The target was a cytoplasmic protein from Bacillales.

Target sequence: MSTDTLERLYQLIAEKLVEIIPDEWKKIYLYAEILSDSRTIYFYYESQTLNRLVYSHNIPETYEVEESIYNDMLSELGQYFDALHAESKKISLEDWSSLTMYLDNTGKFSIDFDYKGKYKLGLGLQKVVWKYEVLGIYPSDEYYQKKLDDYLKNQEHN

Starting minibinder sequence: QKVEYEAPDIQEIQERFRRLFALLRQYKRAKKSGDEEAAEELERLIEEFMAASEEERERRFRRRR

Co-folded model of the target and the binder:
């Protein structure tokens, strides 16, 4: 098993994202977290027809796609990330827990892997931090504003 | 810790799925207007598109391996 296997998985992921998004888009921002007992995958994309970011799990409502169809496609995408994690582990001494993936409409694809366990920030805060660092979105909720500000302050002192 | 990759054929794949999305819109319109004959034909075309897309992906997969 080699870099050909990884590139095949990258291509499968990119193609599945094209299938999942029933719209014209400029750029996709994806979070994937693969742990021993759970998987979390979500993404945002810059819709060209709606001229805004769209959250992946709003696709069924936004385009009137059957939820079961969307869920099946998301599950297939998740299986590709499971395979990517397994293959990465076979050929690397470093074991990533989450990643951020970027894909634009020219096919340029990049992945930033997280080995430091950012998922350990806990439910809610991890997503708030990710949305801020990746999308530039500051939370509107005062509780999470303070949590994010504290997180960012700690990053400056490290 | 960063991977960069350029996915081939993404623009072509997007164009093919643009055609699928057009079919889905037509199907919805036919169902809303009660045009059952058009809706049945569109459903068939959509199913053919989905089957062809899956077969093409698997064929590319086998050629690499």
């Amino acid at each position: 098993m080699s870099t050909d296997t990884l590139e095949r998985l990258y291509q499968l992921i990119a193609e599945k994202l094209v299938e999942i998004i029933p719209d014209e888009w400029k750029k996709i921002y994806l979070y994937a977290e693969i742990l021993s007992d759970s998987r979390t995958i979500y993404f945002y994309y810059e819709s060209q027809t709606l001229n805004r970011l769209v959250y992946s799990h709003n696709i069924p409502e936004t385009y009137e796609v059957e939820e079961s169809i969307y869920n099946d496609m998301l599950s297939e995408l998740g299986q590709y990330f499971d395979a990517l994690h397994a293959e990465s582990k076979k050929i690397s001494l470093e074991d990533w827990s989450s990643l951020t993936m970027y894909l634009d409409n020219t096919g340029k694809f990049s992945i930033d892997f997280d080995y430091k366990g950012k998922y350990k920030l806990g439910l809610g805060l991890q997503k708030v931090v990710w949305k801020y660092e990746v999308l530039g979105i500051y939370p509107s909720d005062e509780y999470y504003q303070k949590k994010l500000d504290d997180y960012l302050k700690n990053q400056e002192h490290n | 810790q960063k991977v960069e990759y350029e996915a081939p054929d993404i623009q072509e794949i997007q164009e093919r799925f643009r055609r699928l999305f057009a079919l889905l819109r037509q199907y919805k319109r036919a169902k809303k207007s009660g045009d059952e004959e058009a809706a049945e034909e569109l459903e068939r075309l959509i199913e053919e598109f989905m089957a062809a897309s899956e077969e093409e992906r698997e064929r590319r997969f086998r050629r690499r391996r």

All structures and outcomes described here were predicted computationally, and none was measured in an experiment.

## Design 1: position 7

Mutating A to P at position 7, in the binder's N-terminal loop, was predicted to improve binding greatly. A7 had formed a backbone hydrogen bond with target G107, whereas the proline rested against that residue. Binder Y5 gained a hydrogen bond to the G107 backbone and P8 reached target A14 and E15, while Q1 and V3 lost their backbone pairing with the target. Proline's rigidity may have settled the loop in a more favorable position. This design became the baseline.

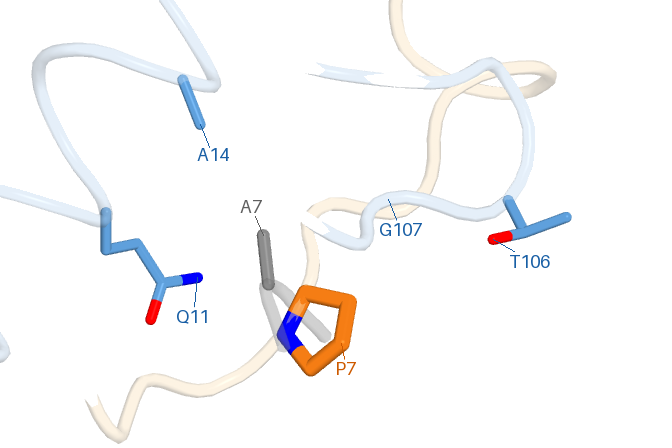
A to P at position 7 near target Q11, A14, T106 and G107, with the old side chain in gray, the new one in orange and target residues in blue. Here and below, any dashes link polar atoms that lie close in one sampled model; some don't hold up in repeat predictions, and the text doesn't count them.

## Design 2: positions 5 and 7

With Y to F at position 5 and P to M at position 7, computed binding was essentially unchanged. F5 lost the hydrogen bond to target G107 but paired with the backbone of F109. M7 bonded to the G107 backbone and extended across target A14, E15, V18 and L103. Gains and losses may have balanced, and the baseline was retained.

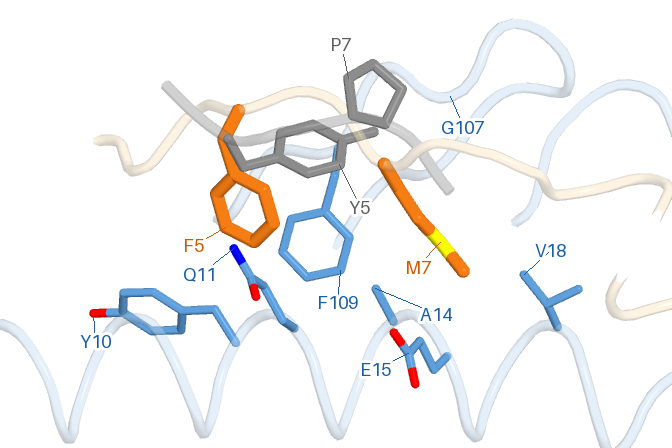
Y to F at position 5 and P to M at position 7 near target Y10, A14, V18 and G107, with the old binder laid onto the new pose.

## Design 3: positions 3, 4 and 5

Computed binding went down sharply with V to F at position 3, E to Q at position 4 and Y to V at position 5. The variant could not be placed reliably on the target. In the baseline, Y5 had lain against target Y10, Q11, A14 and F109, a surface that valine was probably too short to cover, although the mutations were not separated.

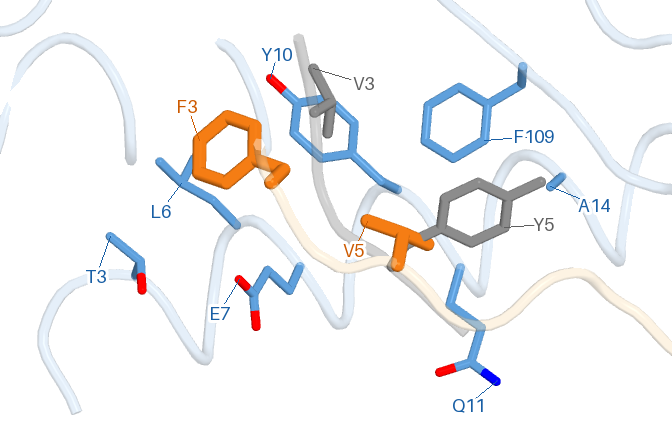
Y to V at position 5 and V to F at position 3 near target E7, Y10, Q11 and F109.

## Design 4: positions 4, 25 and 61

Combining E to L at position 4, R to F at position 25 and F to A at position 61 was predicted to be highly damaging. No dependable binding arrangement emerged. Binder E4 had only grazed the target, but R25 in the first helix had contacted target E64, and F61 in the second had contacted target R8. Removing a positive charge beside an acidic loop, or an aromatic contact, could each have contributed.

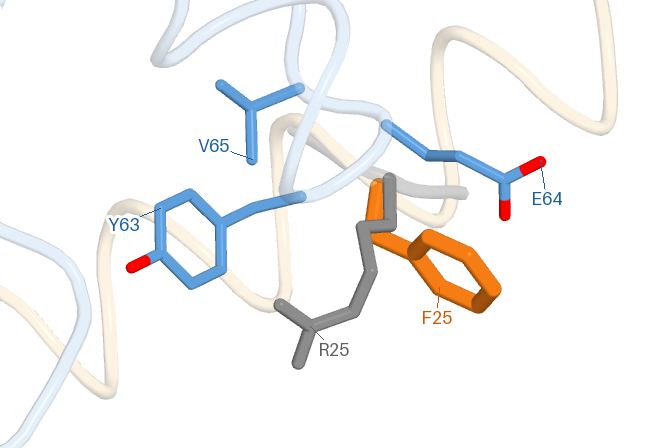
R to F at position 25 near target Y63, E64 and V65, with the variant laid onto the earlier pose.

## Design 5: positions 3, 27 and 28

The design carrying V to D at position 3, Y to F at position 27 and K to D at position 28 was predicted to bind far worse. Its placement was again uncertain. Binder V3 had touched target Y10 and F109, while Y27 and K28 had lain along target E64 to E66. An aspartate beside these glutamates would plausibly be repelled, and the other replaced a hydrophobic contact with a charge.

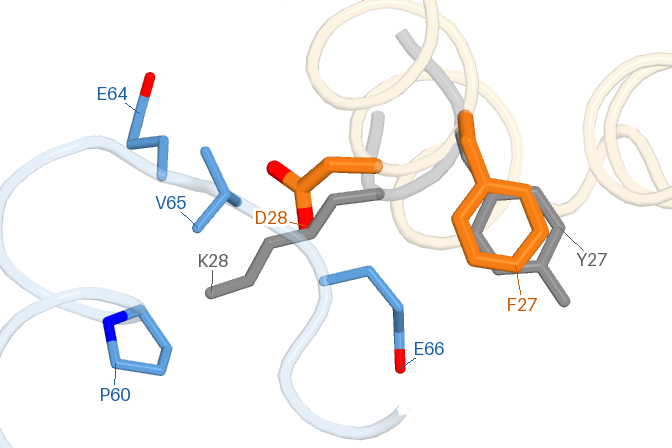
K to D at position 28 and Y to F at position 27 near target E64, V65 and E66, with the variant laid onto the earlier pose.

## Design 6: positions 5 and 25

Predicted affinity decreased steeply with Y to F at position 5 and R to H at position 25. F5 stayed against target Y10, A14 and F109 but lost Q11 and the bond to G107. H25 exchanged contact with target E64 for a hydrogen bond to the Y63 backbone, and binder Q14 lost its bond to target D23. Since F5 had been tolerated alongside M7, the decline may have reflected either the histidine or the absence of that compensation.

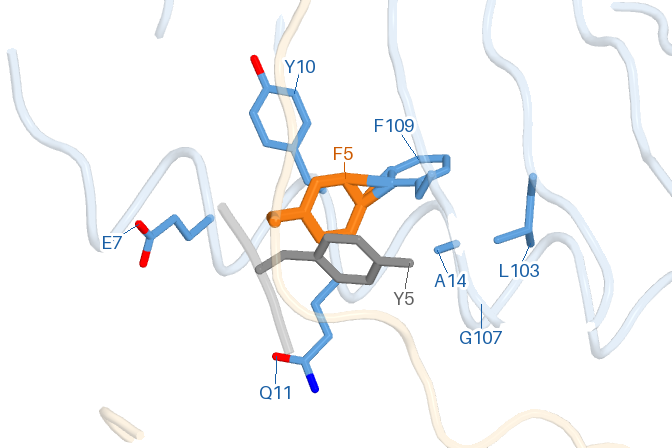
Y to F at position 5 near target Y10, Q11, A14, G107 and F109.

## Design 7: positions 1, 3 and 24

Computed binding went up markedly with Q to V at position 1, V to F at position 3 and L to A at position 24. V1 made no lasting contact, and F3 lay against target E7 instead of Y10 and F109. In the first helix, A24 gave up the leucine's contact with target I69 but formed a backbone hydrogen bond with E66, while binder L20 reached I69. The smaller side chain may have let the helix approach more closely, though its effect was not isolated. All three mutations entered the baseline.

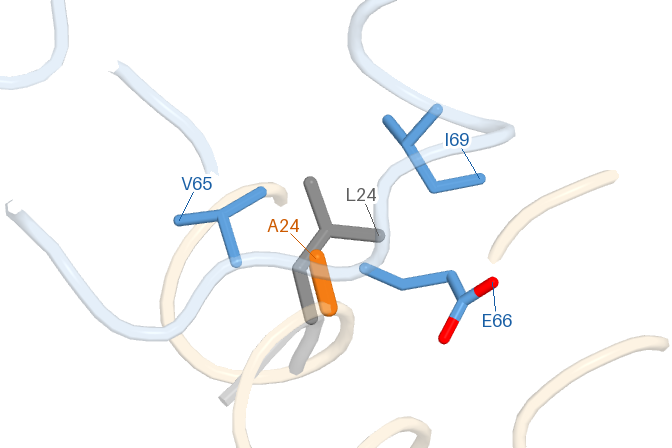
L to A at position 24 near target V65, E66 and I69.

## Design 8: positions 5, 6 and 28

Together, Y to I at position 5, E to A at position 6 and K to Q at position 28 were predicted to impair binding. I5 retained target Y10 and F109 but lost Q11, A14 and the bond to G107, presumably for want of tyrosine's reach and hydroxyl. The A6 backbone bonded to target Q11, while Q28 kept only E66 of the lysine's partners. Binder A24 also lost its backbone bond.

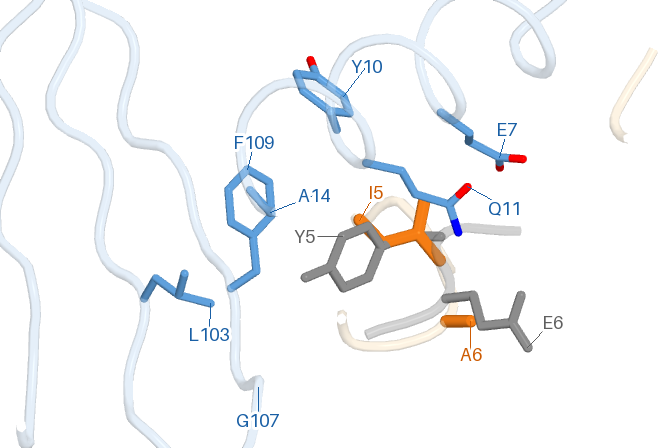
Y to I at position 5 and E to A at position 6 near target Y10, Q11, A14 and F109.

## Design 9: positions 20, 21 and 46

Introducing L to W at position 20, F to Y at position 21 and I to Y at position 46 was predicted to impair binding severely. W20 touched target I69 and M73 as leucine had, and Y21 gained hydrogen bonds to the backbone of target E19 and I20. However, Y46 in the second helix lost contact with I69, and binder A24 lost its bond to E66. The added bulk may have kept the helices from seating closely.

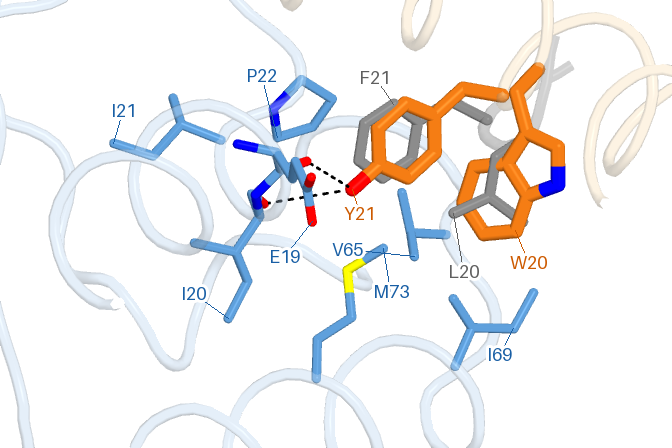
F to Y at position 21 and L to W at position 20 near target E19, I20, I69 and M73.

## Design 10: positions 4, 5 and 28

Predicted affinity decreased with E to Q at position 4, Y to I at position 5 and K to A at position 28. Q4 remained peripheral, and A28 kept target E66 but lost E64 and V65. As in design 8, I5 lost target Q11, A14 and G107. Both designs had also removed K28, so the cause remained ambiguous at this stage.

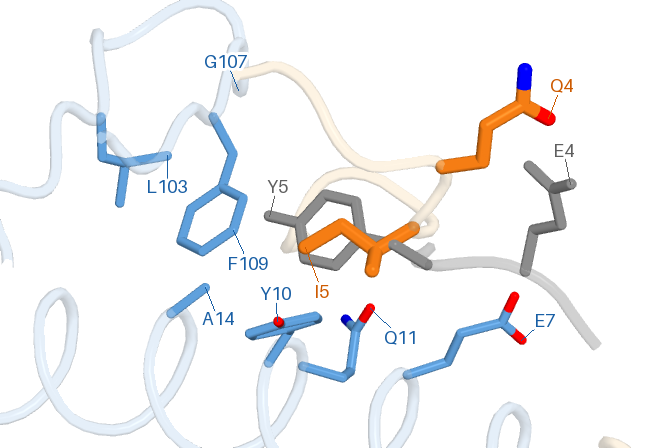
Y to I at position 5 and E to Q at position 4 near target E7, Y10, Q11 and F109.

## Design 11: positions 21 and 57

The pair F to L at position 21 and R to Q at position 57 was predicted to be very damaging. The complex could not be modelled with confidence. Binder F21 had lain against target I20, I21, P22 and V65, and R57 had formed a salt bridge with target E19. Leucine offered less hydrophobic surface and glutamine no charge, and either loss might have been responsible.

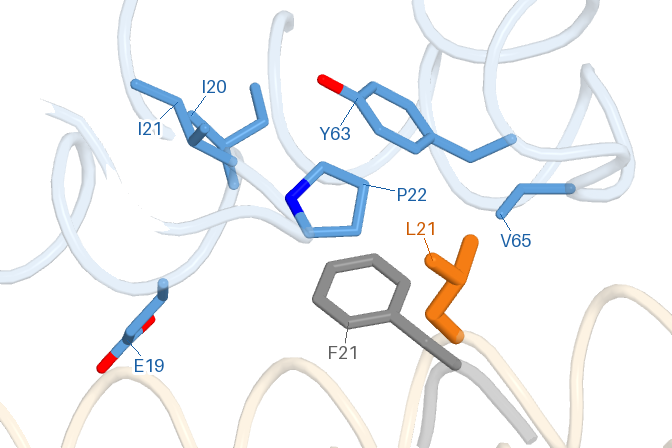
F to L at position 21 near target I20, I21, P22 and V65, with the variant laid onto the earlier pose.

## Design 12: positions 21 and 64

The design with F to W at position 21 and R to L at position 64 was predicted to bind better. W21 kept target I20, P22 and V65, lost I21, extended to I69 and M73, and formed a hydrogen bond to the E19 backbone. The indole's broad face and NH group appeared well suited to this largely hydrophobic site. Binder L64 only brushed target R8, making tryptophan the likelier, though unproven, source of the gain. Both mutations were carried into the baseline.

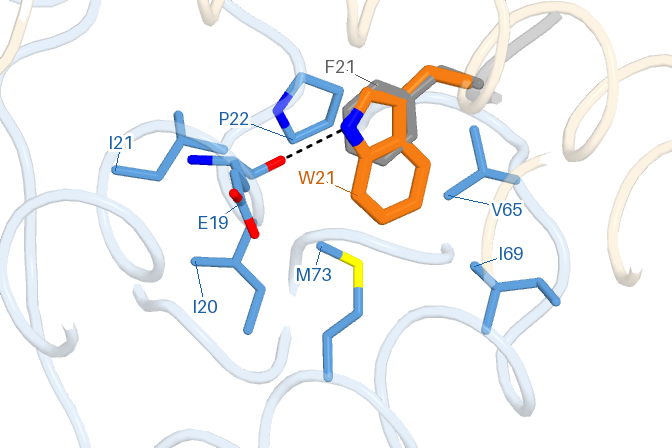
F to W at position 21 near target E19, I20, P22, V65, I69 and M73.

## Design 13: positions 8 and 17

With P to F at position 8 and F to I at position 17, computed binding went down substantially. P8 had touched only target A14, whereas F8 also covered E15, V18, L103 and G107. Yet binder Y5 lost A14 and its bond to G107, and E6 lost its bond to target Q11, suggesting that the new ring had displaced the loop. I17 kept the contacts with target E19 and M73.

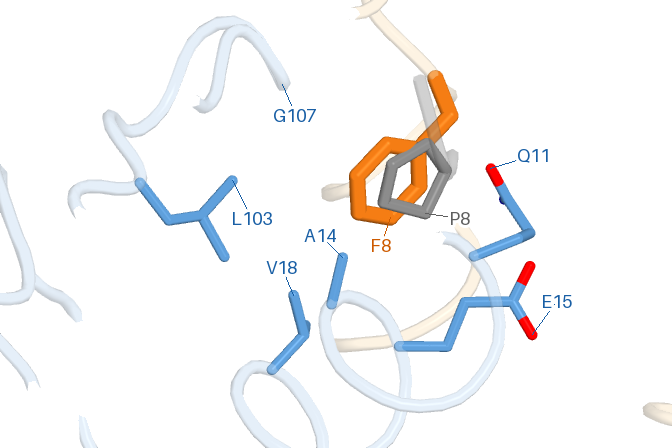
P to F at position 8 near target A14, E15, V18, L103 and G107.

## Design 14: positions 8, 17 and 18

The mutations P to V at position 8, F to K at position 17 and R to L at position 18 were predicted to impair binding. V8 formed a backbone bond with target G107, while binder Y5 and P7 lost their contacts there, again suggesting a disturbed loop. K17 traded target M73 for hydrogen bonds to the backbone of V18, I21 and D23. L18 could not maintain the arginine's salt bridge with target E24.

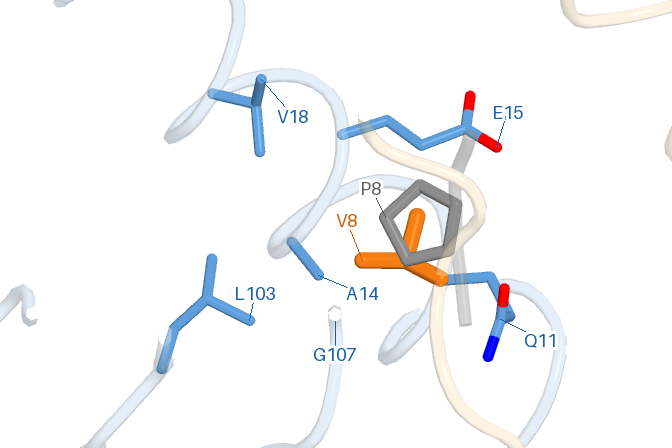
P to V at position 8 near target A14, E15 and G107.

## Design 15: position 4

On its own, E to Q at position 4 was predicted to be tolerated, with no clear change in binding. Both residues only skimmed target E7, and glutamine also grazed Q11, so the charge here appeared unimportant. The baseline was kept.

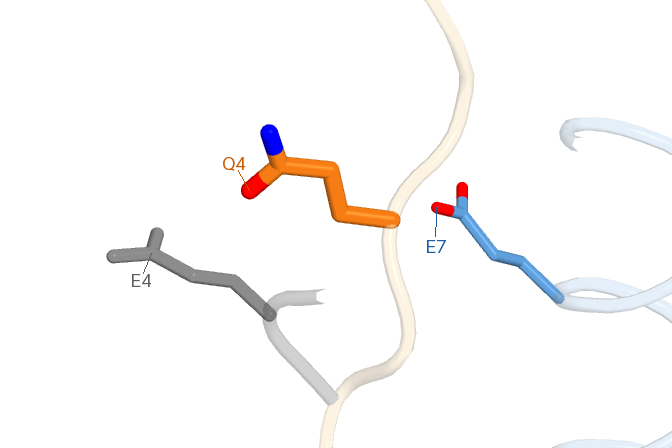
E to Q at position 4 near target E7, with the old binder laid onto the new pose.

## Design 16: positions 4, 5 and 17

Computed binding went down with E to K at position 4, Y to F at position 5 and F to A at position 17. K4 stayed at the margin of the interface. F5 kept the tyrosine's packing and added target Q11 but lacked the bond to G107, while A17 retained target E19 but no longer reached M73. Either loss could have accounted for the decline.

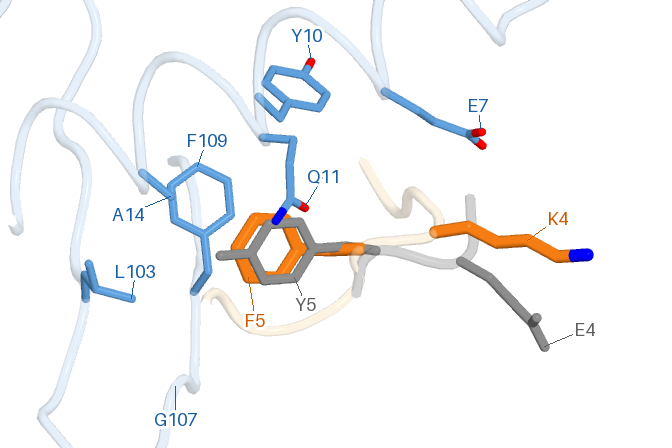
Y to F at position 5 and E to K at position 4 near target E7, Y10, G107 and F109.

## Design 17: position 28

Mutating K to A at position 28 left predicted affinity about the same, and the baseline stood. Alanine lost target E64 but still touched V65 and E66, and binder A24 gained contact with target I69. Together with design 15, this pointed to I5 as the probable liability in design 10, although that design had an earlier baseline.

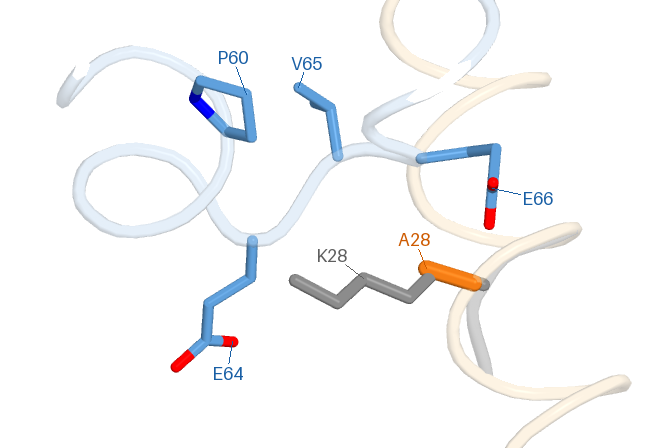
K to A at position 28 near target E64, V65 and E66.

## Requirements of the target

Design 12 was the best overall and was predicted, with a confidently modelled interface, to bind far better than the starting minibinder. It carried V1, F3, P7, A24, W21 and L64.

Final sequence: VKFEYEPPDIQEIQERFRRLWALARQYKRAKKSGDEEAAEELERLIEEFMAASEEERERRFRRLR

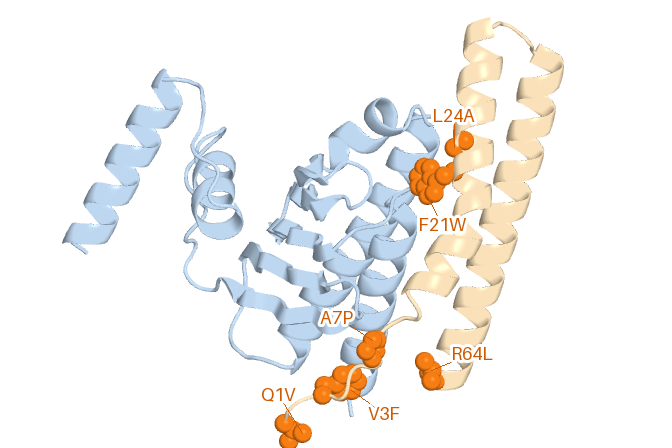
The final complex, with the target in pale blue, the binder in pale orange and side chains that differ from the start as orange spheres.

In the binder's N-terminal loop, the predictions favored tyrosine at position 5, lying against target Y10, A14 and F109 and bonding to the G107 backbone, followed by prolines at positions 7 and 8. Only P7 was shown to be favorable by a single mutation, and F5 with M7 was a comparable alternative. Position 4 tolerated the loss of its charge.

In the first helix, the predictions favored a large aromatic at position 21, preferably tryptophan, and a small residue at position 24. Binder F17, L20 and I46 completed the hydrophobic cover over target I69 and M73. Binder R18, K31, R57 and R60 formed salt bridges with target E24, E66, E19 and E15, respectively, though none was tested alone, and the charge of K28 appeared dispensable.

The predictions argued against branched aliphatic residues at position 5, replacing P8, R25 or F17, enlarging positions 20 and 46 together, and placing an acid beside target E64 and E66. These cautions came from combined mutations and remained inferences. Additional contacts at one position did not ensure better computed binding when neighboring residues lost theirs.